Client: What is the target, and where does the binder sit on it?

Consultant: It is a Rop-like protein from Verrucomicrobiota, possibly just one domain of it. The binder is a nanobody, modelled against a helical surface with both nonpolar and charged side chains.

Client: Here is the target sequence: MDRPAAIAQIREAAKNIALQFMKIHPALPGLNDAETMGDCIKALHEMTVQIEIIKKKVGKLERQDDSTIL

And here is the starting nanobody: EVQLLESGGGLVQAGDSLRLSCAASGRSISDYAMGWFRQAPGKEREFVAAIDSDGDVTYYADSVKGRFTISRDNAKNTVYLQMNSLKPEDTAIYYCAAAKYILIFLDGDLDAMDYWGQGTQVTVSS

Here is the predicted structure of the unmutated complex.
Amino acid sequence: MDRPAAIAQIREAAKNIALQFMKIHPALPGLNDAETMGDCIKALHEMTVQIEIIKKKVGKLERQDDSTIL
Amino acid sequence: EVQLLESGGGLVQAGDSLRLSCAASGRSISDYAMGWFRQAPGKEREFVAAIDSDGDVTYYADSVKGRFTISRDNAKNTVYLQMNSLKPEDTAIYYCAAAKYILIFLDGDLDAMDYWGQGTQVTVSS
């Protein structure tokens, strides 16, 4: 797998993970427990920050490759 | 400092389409998730649609799903809302907003947005 294919695969996986987090979020009020809902929302935000870091890192690498045309 | 300016609102008939634009100035929105809210007279501001910073992930309120499409052009520093099959219930002031990531739009905390636009009026007559 070359680097462009690896970046594309990582971005697609990151997209799918984010979509699953956004399925969890609207279900949380149905727990009818404010403490559990709050803890889960906090966990979702923490995981989202980590997924965004992955996306930024591969995006930076991609931009560096695009700008090194000899 | 980002300034957000909405445009494209107006008076239309039920079943018509409109495209809203949100032009950003001051600095790039390429690091922000972007979204649209709306506020009908006498109601609270409600979420409509959101898009992540690179445009790969979108999320819609159930009331607009299948009719509205959010998109962005980071090179033009602009976010769009394509509104099809408009209904009188879509009548509202539409606001553009920016946040660090898309999940923030789902929290329902309007104070968590980093930037807000001034709004553009959409009126749908029957």

How should I read your answers?

Consultant: Every structure and binding outcome here is computed, with no measured affinity behind it. Nanobody residues are numbered sequentially along the chain, not by an antibody scheme. Each round mutates the incumbent, the best design so far, and is compared with it.

Client: Round one is Leu103Thr, in CDR3. How does it fare?

Consultant: It is expected to reduce affinity sharply. The nanobody's Leu103 rests against the target's His25, Leu44 and His45, whereas the threonine variant has no reliable modelled pose. Threonine is shorter and more polar, so it probably fills that spot poorly.

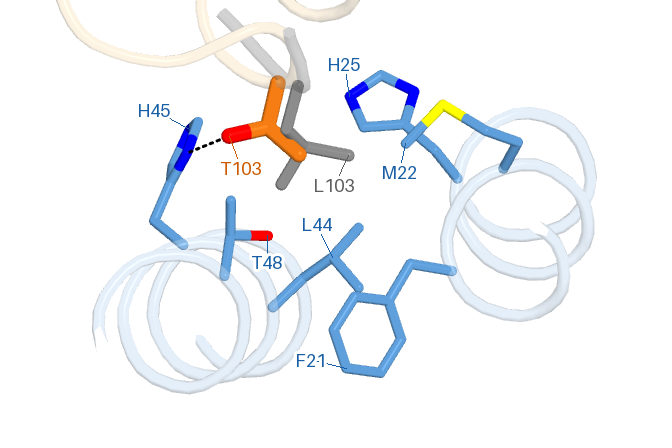
Leu103Thr near the target's His25, Leu44 and His45, with the old side chain gray, the new one orange and target residues blue. In every panel, a dashed line is a polar contact in that particular model; only those that persist from model to model count as bonds in the text.

Client: What about Asp107Gly, also in CDR3?

Consultant: The predicted effect is strongly negative. Asp107 hydrogen-bonds to the target's His25 and His45 and also lies against His45. Glycine has no side chain to offer them and makes a loop more flexible. Either could explain why the complex no longer settles into a credible arrangement.

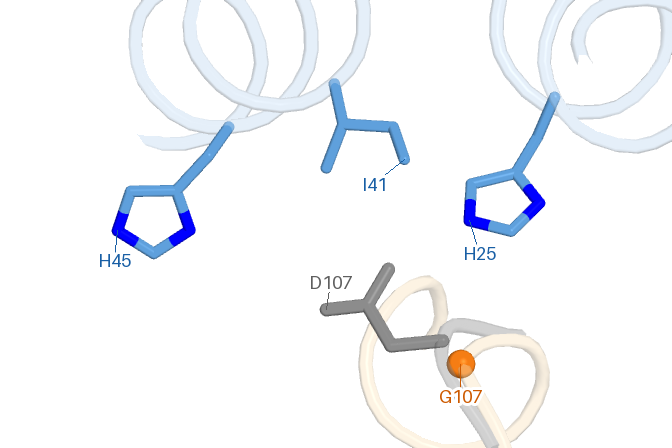
Asp107Gly with the target's His25, Ile41 and His45.

Client: And Val57Glu together with Leu106Phe?

Consultant: That pair comes out far behind in the prediction. Val57, in CDR2, touches the target's Lys15, Leu19 and Met22, while Leu106, in CDR3, meets Met22 and His25. The variant cannot be placed with confidence. A charge on a largely greasy patch or a bulkier ring could be responsible, and this round cannot separate them.

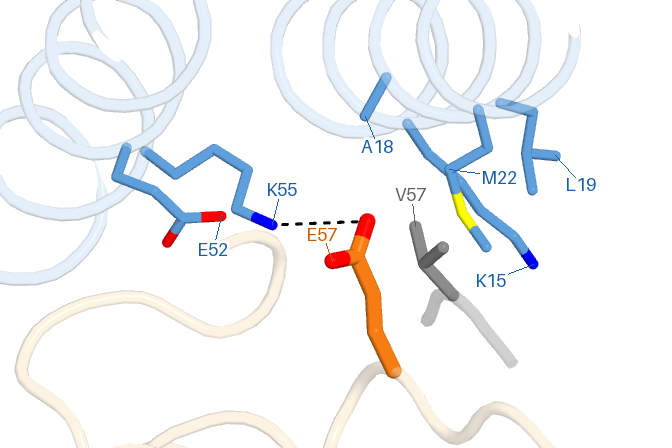
Val57Glu with the target's Lys15, Ala18, Leu19 and Met22.

Client: What happens with Tyr59Gly plus Tyr101Gly?

Consultant: Affinity is expected to fall steeply. Tyr59, in CDR2, leans on the target's Met22. Tyr101, in CDR3, covers His45, Thr48, Val49 and Glu52 and hydrogen-bonds to His45. Removing both rings strips away much contact surface and leaves no dependable pose, though each one's share is unknown.

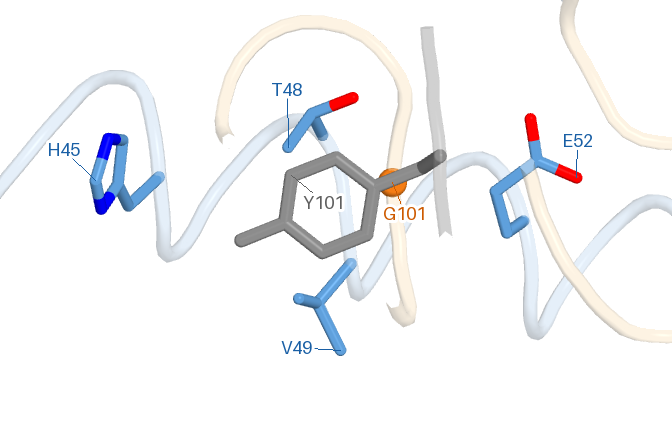
Tyr101Gly with the target's His45, Thr48, Val49 and Glu52.

Client: How about Tyr101Arg with Asp107Gly?

Consultant: This lands well behind the incumbent in the prediction, with no clear docking position. Both original residues hydrogen-bond to the target's His45, and both are replaced. Since Asp107Gly is so damaging alone, we learn little about the arginine.

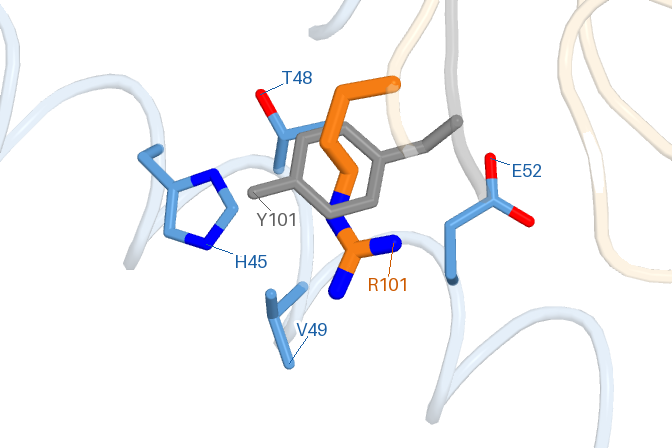
Tyr101Arg with the target's His45, Thr48, Val49 and Glu52.

Client: Round six combines Asp52Leu and Leu103Pro.

Consultant: The predicted effect is heavily negative, and the placement becomes uncertain. The nanobody's Asp52, in CDR2, forms a salt bridge with the target's Lys55, which leucine cannot do. Proline gives up Leu103's reach toward His25, Leu44 and His45 and constrains the backbone. Either change may be costly.

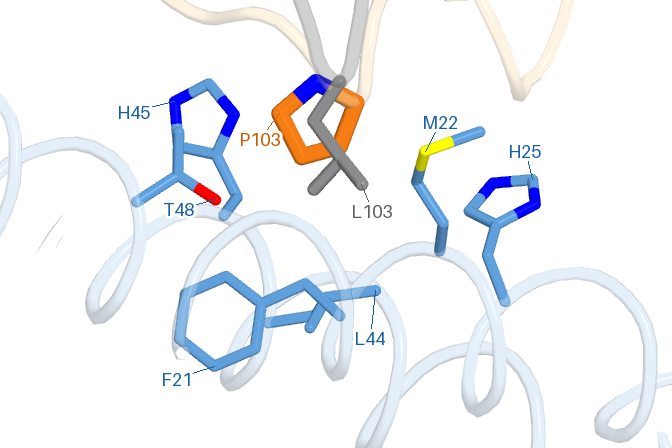
Leu103Pro with the target's His25, Leu44 and His45.

Client: What do Leu103Phe and Ile104Asp do together?

Consultant: They are expected to reduce affinity greatly. Ile104, next to Leu103 in CDR3, only grazes the target's His45. The pair enlarges one nonpolar side chain and puts a charge in place of its neighbour. No trustworthy pose emerges to show which matters more.

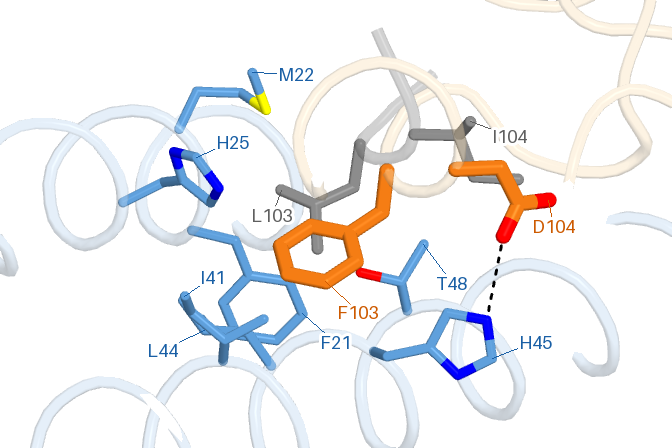
Leu103Phe and Ile104Asp with the target's His25, Ile41, Leu44 and His45.

Client: And Ala112Ser?

Consultant: Predicted affinity is essentially unchanged. Neither alanine nor serine at this CDR3 position keeps a lasting contact with the target, so the added hydroxyl seems to matter little. The starting design remains the incumbent.

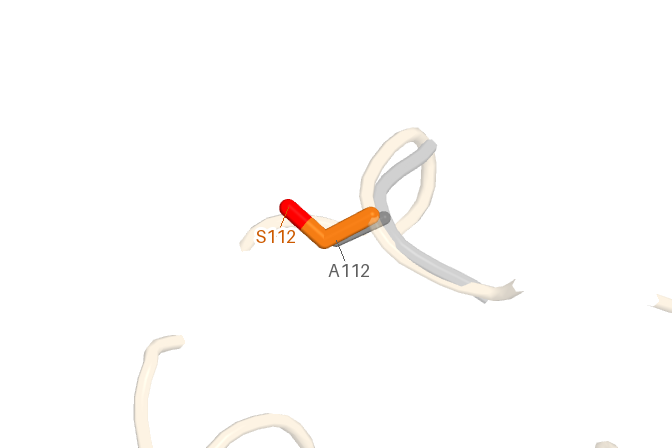
Ala112Ser, with no target residue near enough to draw.

Client: What does Leu103Phe do on its own?

Consultant: It comes out behind in the prediction, though less drastically than with Ile104Asp, which suggests that the aspartate adds harm. Phenylalanine keeps the target's His45 and reaches Thr48, but loses His25 and Leu44. Elsewhere, the nanobody's Tyr59 leaves Met22, and Tyr101 loses its hydrogen bond and packing with His45. The ring appears to fit poorly enough to disturb other parts of the interface.

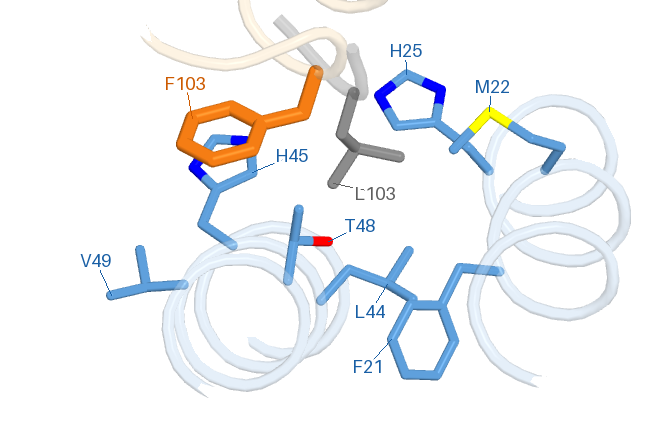
Leu103Phe with the target's Met22, His25, Leu44, His45 and Thr48.

Client: Next is Ser53Ala with Val57Trp, both in CDR2.

Consultant: A large loss of affinity is expected, and the binding mode is unresolved. Ser53 only brushes the target's Glu52, while Val57 nestles against Lys15, Leu19 and Met22. Tryptophan may be too big for that space, but the alanine's part is not isolated.

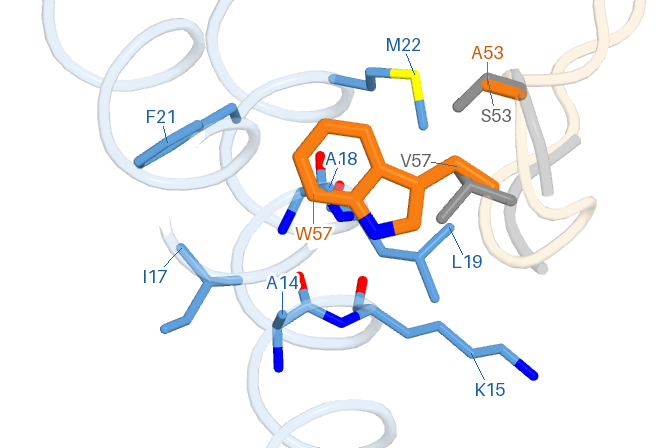
Val57Trp and Ser53Ala, laid onto the earlier design's pose, with the target's Lys15, Ala18, Leu19 and Met22.

Client: How does Tyr101Lys fare?

Consultant: Its predicted effect is severely negative, with no convincing complex. Lysine might seem a partner for the target's Glu52, but the tyrosine also covers His45, Thr48 and Val49. A flexible, charged side chain is probably a poor cover for that partly nonpolar surface.

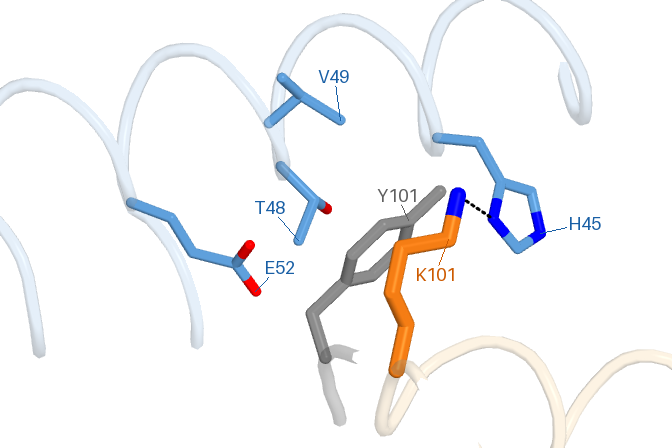
Tyr101Lys with the target's His45, Thr48, Val49 and Glu52.

Client: And Val57Ser?

Consultant: It falls far behind in the prediction, and its position on the target is in doubt. This single mutation shows that position 57 is sensitive in itself. Small, polar serine presumably cannot replace valine's packing against the target's Leu19, Met22 and Lys15.

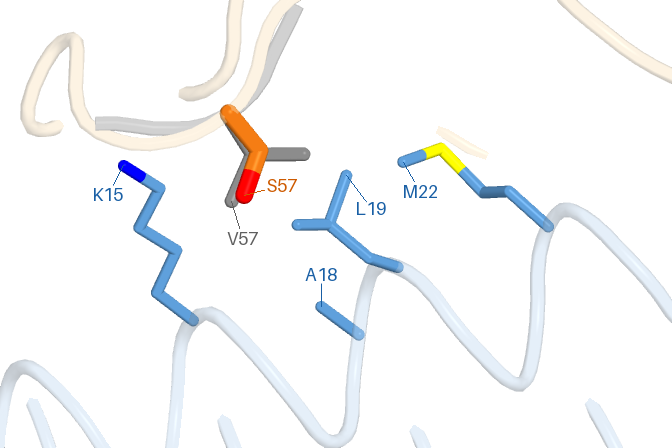
Val57Ser, laid onto the earlier design's pose, with the target's Lys15, Leu19 and Met22.

Client: What about Leu103Gly?

Consultant: It is expected to reduce affinity by a wide margin. The side chain that meets the target's His25, Leu44 and His45 is gone, and no firm pose remains. Taken with threonine and phenylalanine, this suggests that the spot needs leucine's shape as well as its nonpolar character.

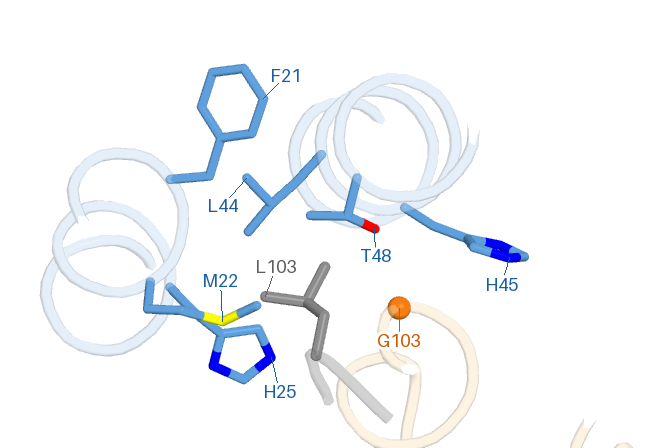
Leu103Gly with the target's His25, Leu44 and His45.

Client: Round fourteen is Thr58Leu, in CDR2.

Consultant: It comes out about level in the prediction. Threonine and leucine alike make only glancing contact with the target's Met22, so the extra nonpolar bulk apparently finds little to rest on. The starting design stays the incumbent.

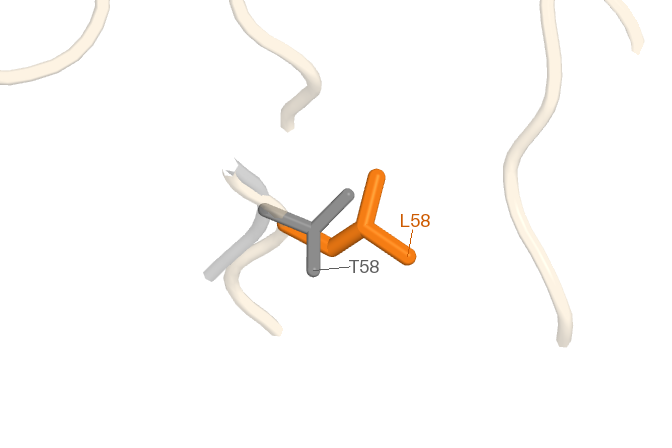
Thr58Leu, with no target residue close enough to appear.

Client: What does Tyr101Ile do?

Consultant: It is expected to enhance affinity, and the variant becomes the incumbent. Isoleucine still sits against the target's His45, Thr48 and Val49, but gives up tyrosine's hydrogen bond to His45 and its contact with Glu52. Elsewhere, the nanobody's Asp31 gains a salt bridge with Lys56, Ser53 a hydrogen bond to Glu52, and Leu103 a contact with Met22. Asp107 stops packing against His45 but keeps its hydrogen bonds. My inference is that a compact nonpolar side chain preserves the useful cover, as lysine would not, while letting the other loops settle closer.

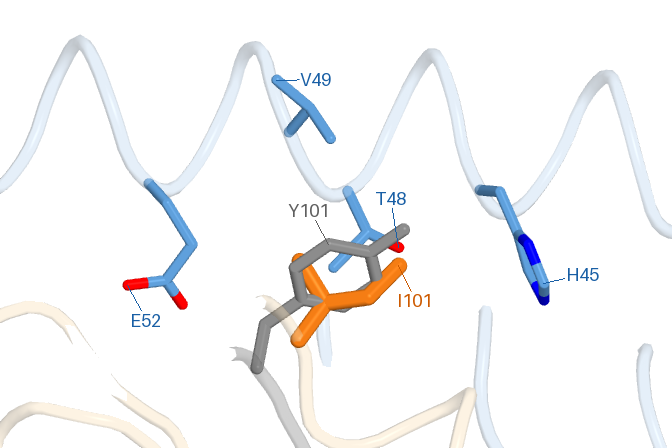
Tyr101Ile with the target's His45, Thr48, Val49 and Glu52.

Client: On that incumbent, what about Ser53Glu with Asp54Asn?

Consultant: The predicted effect is negative, so neither is kept. Ser53's hydrogen bond to the target's Glu52 gives way to a glutamate pressed against that same residue, bringing like charges together. Asp54, also in CDR2, has salt bridges with Arg11 and Lys55, whereas neutral asparagine scarcely reaches Lys55. Both changes look unfavorable electrostatically, but their costs cannot be separated.

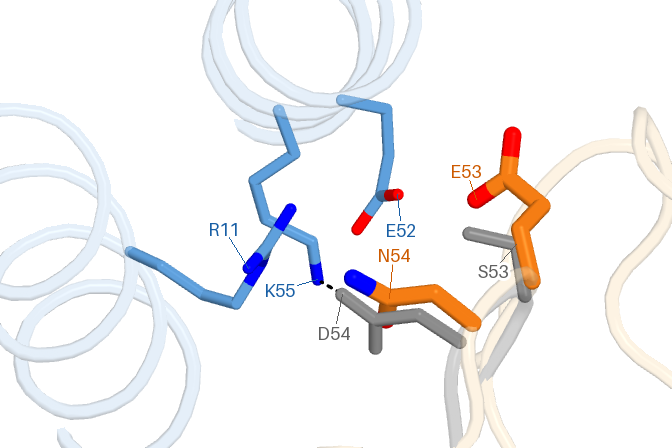
Ser53Glu and Asp54Asn with the target's Arg11, Glu52 and Lys55.

Client: And Asp31Glu with Asp54Trp?

Consultant: This pair comes out ahead in the prediction and becomes the incumbent. In CDR1, Glu31 rests against the target's Lys56 in place of Asp31's salt bridge. Trp54 gives up the salt bridges with Arg11 and Lys55, but lies against both and makes a backbone hydrogen bond to Arg11. The nanobody's Ser53 also gains a hydrogen bond to Lys55. Arginine and lysine have long carbon stems that a broad ring can cover, which may repay the lost charge pairing as asparagine could not. Still, neither mutation appears alone, so the credit belongs to the pair.

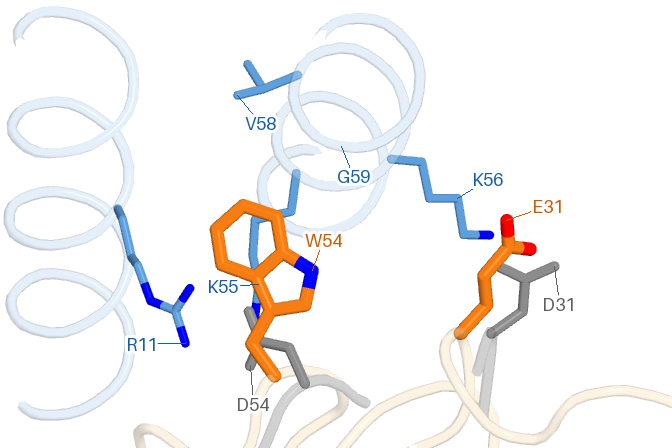
Asp54Trp and Asp31Glu with the target's Arg11, Lys55 and Lys56.

Client: Which design is best overall?

Consultant: The one carrying Asp31Glu, Asp54Trp and Tyr101Ile. It comes out ahead of the start in the prediction, although its modelled interface is only moderately certain.

Its sequence is: EVQLLESGGGLVQAGDSLRLSCAASGRSISEYAMGWFRQAPGKEREFVAAIDSWGDVTYYADSVKGRFTISRDNAKNTVYLQMNSLKPEDTAIYYCAAAKIILIFLDGDLDAMDYWGQGTQVTVSS

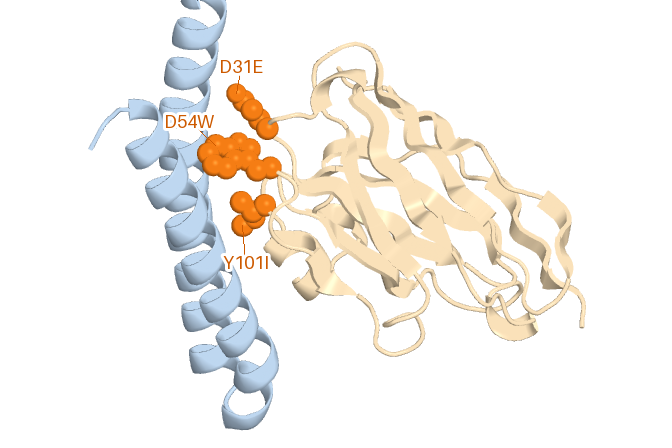
The whole final complex, with the target pale blue, the nanobody pale orange and side chains that differ from the start as orange spheres.

Client: So what does this target want from a binder?

Consultant: The predictions favor a closely fitted nonpolar core. On the nanobody, that means leucine at 103 against the target's Met22, His25, Leu44 and His45, valine at 57 against Lys15 and Met22, and isoleucine at 101 over His45, Thr48 and Val49. The nanobody's Tyr59, Ile102 and Leu106 also surround Met22, though their individual worth is untested.

Around that core, they favor keeping Asp107 for the target's His25 and His45. The best design also uses Ser53 to hydrogen-bond to Glu52 and Lys55, Asp56 to pair with Arg11, and Asp52 to pair with Lys55, despite lying near the target's like-charged Glu52. Trp54 and Glu31, favored as a pair, lie along Arg11, Lys55 and Lys56.

The predictions argue against shrinking or enlarging Leu103, serine at 57, lysine at 101 and glycine at 107. More tentatively, they discourage a bulky or charged residue at 57 and an acid at 53 or 104. The changes tried at 58 and 112, which have little or no target contact, make no clear predicted difference.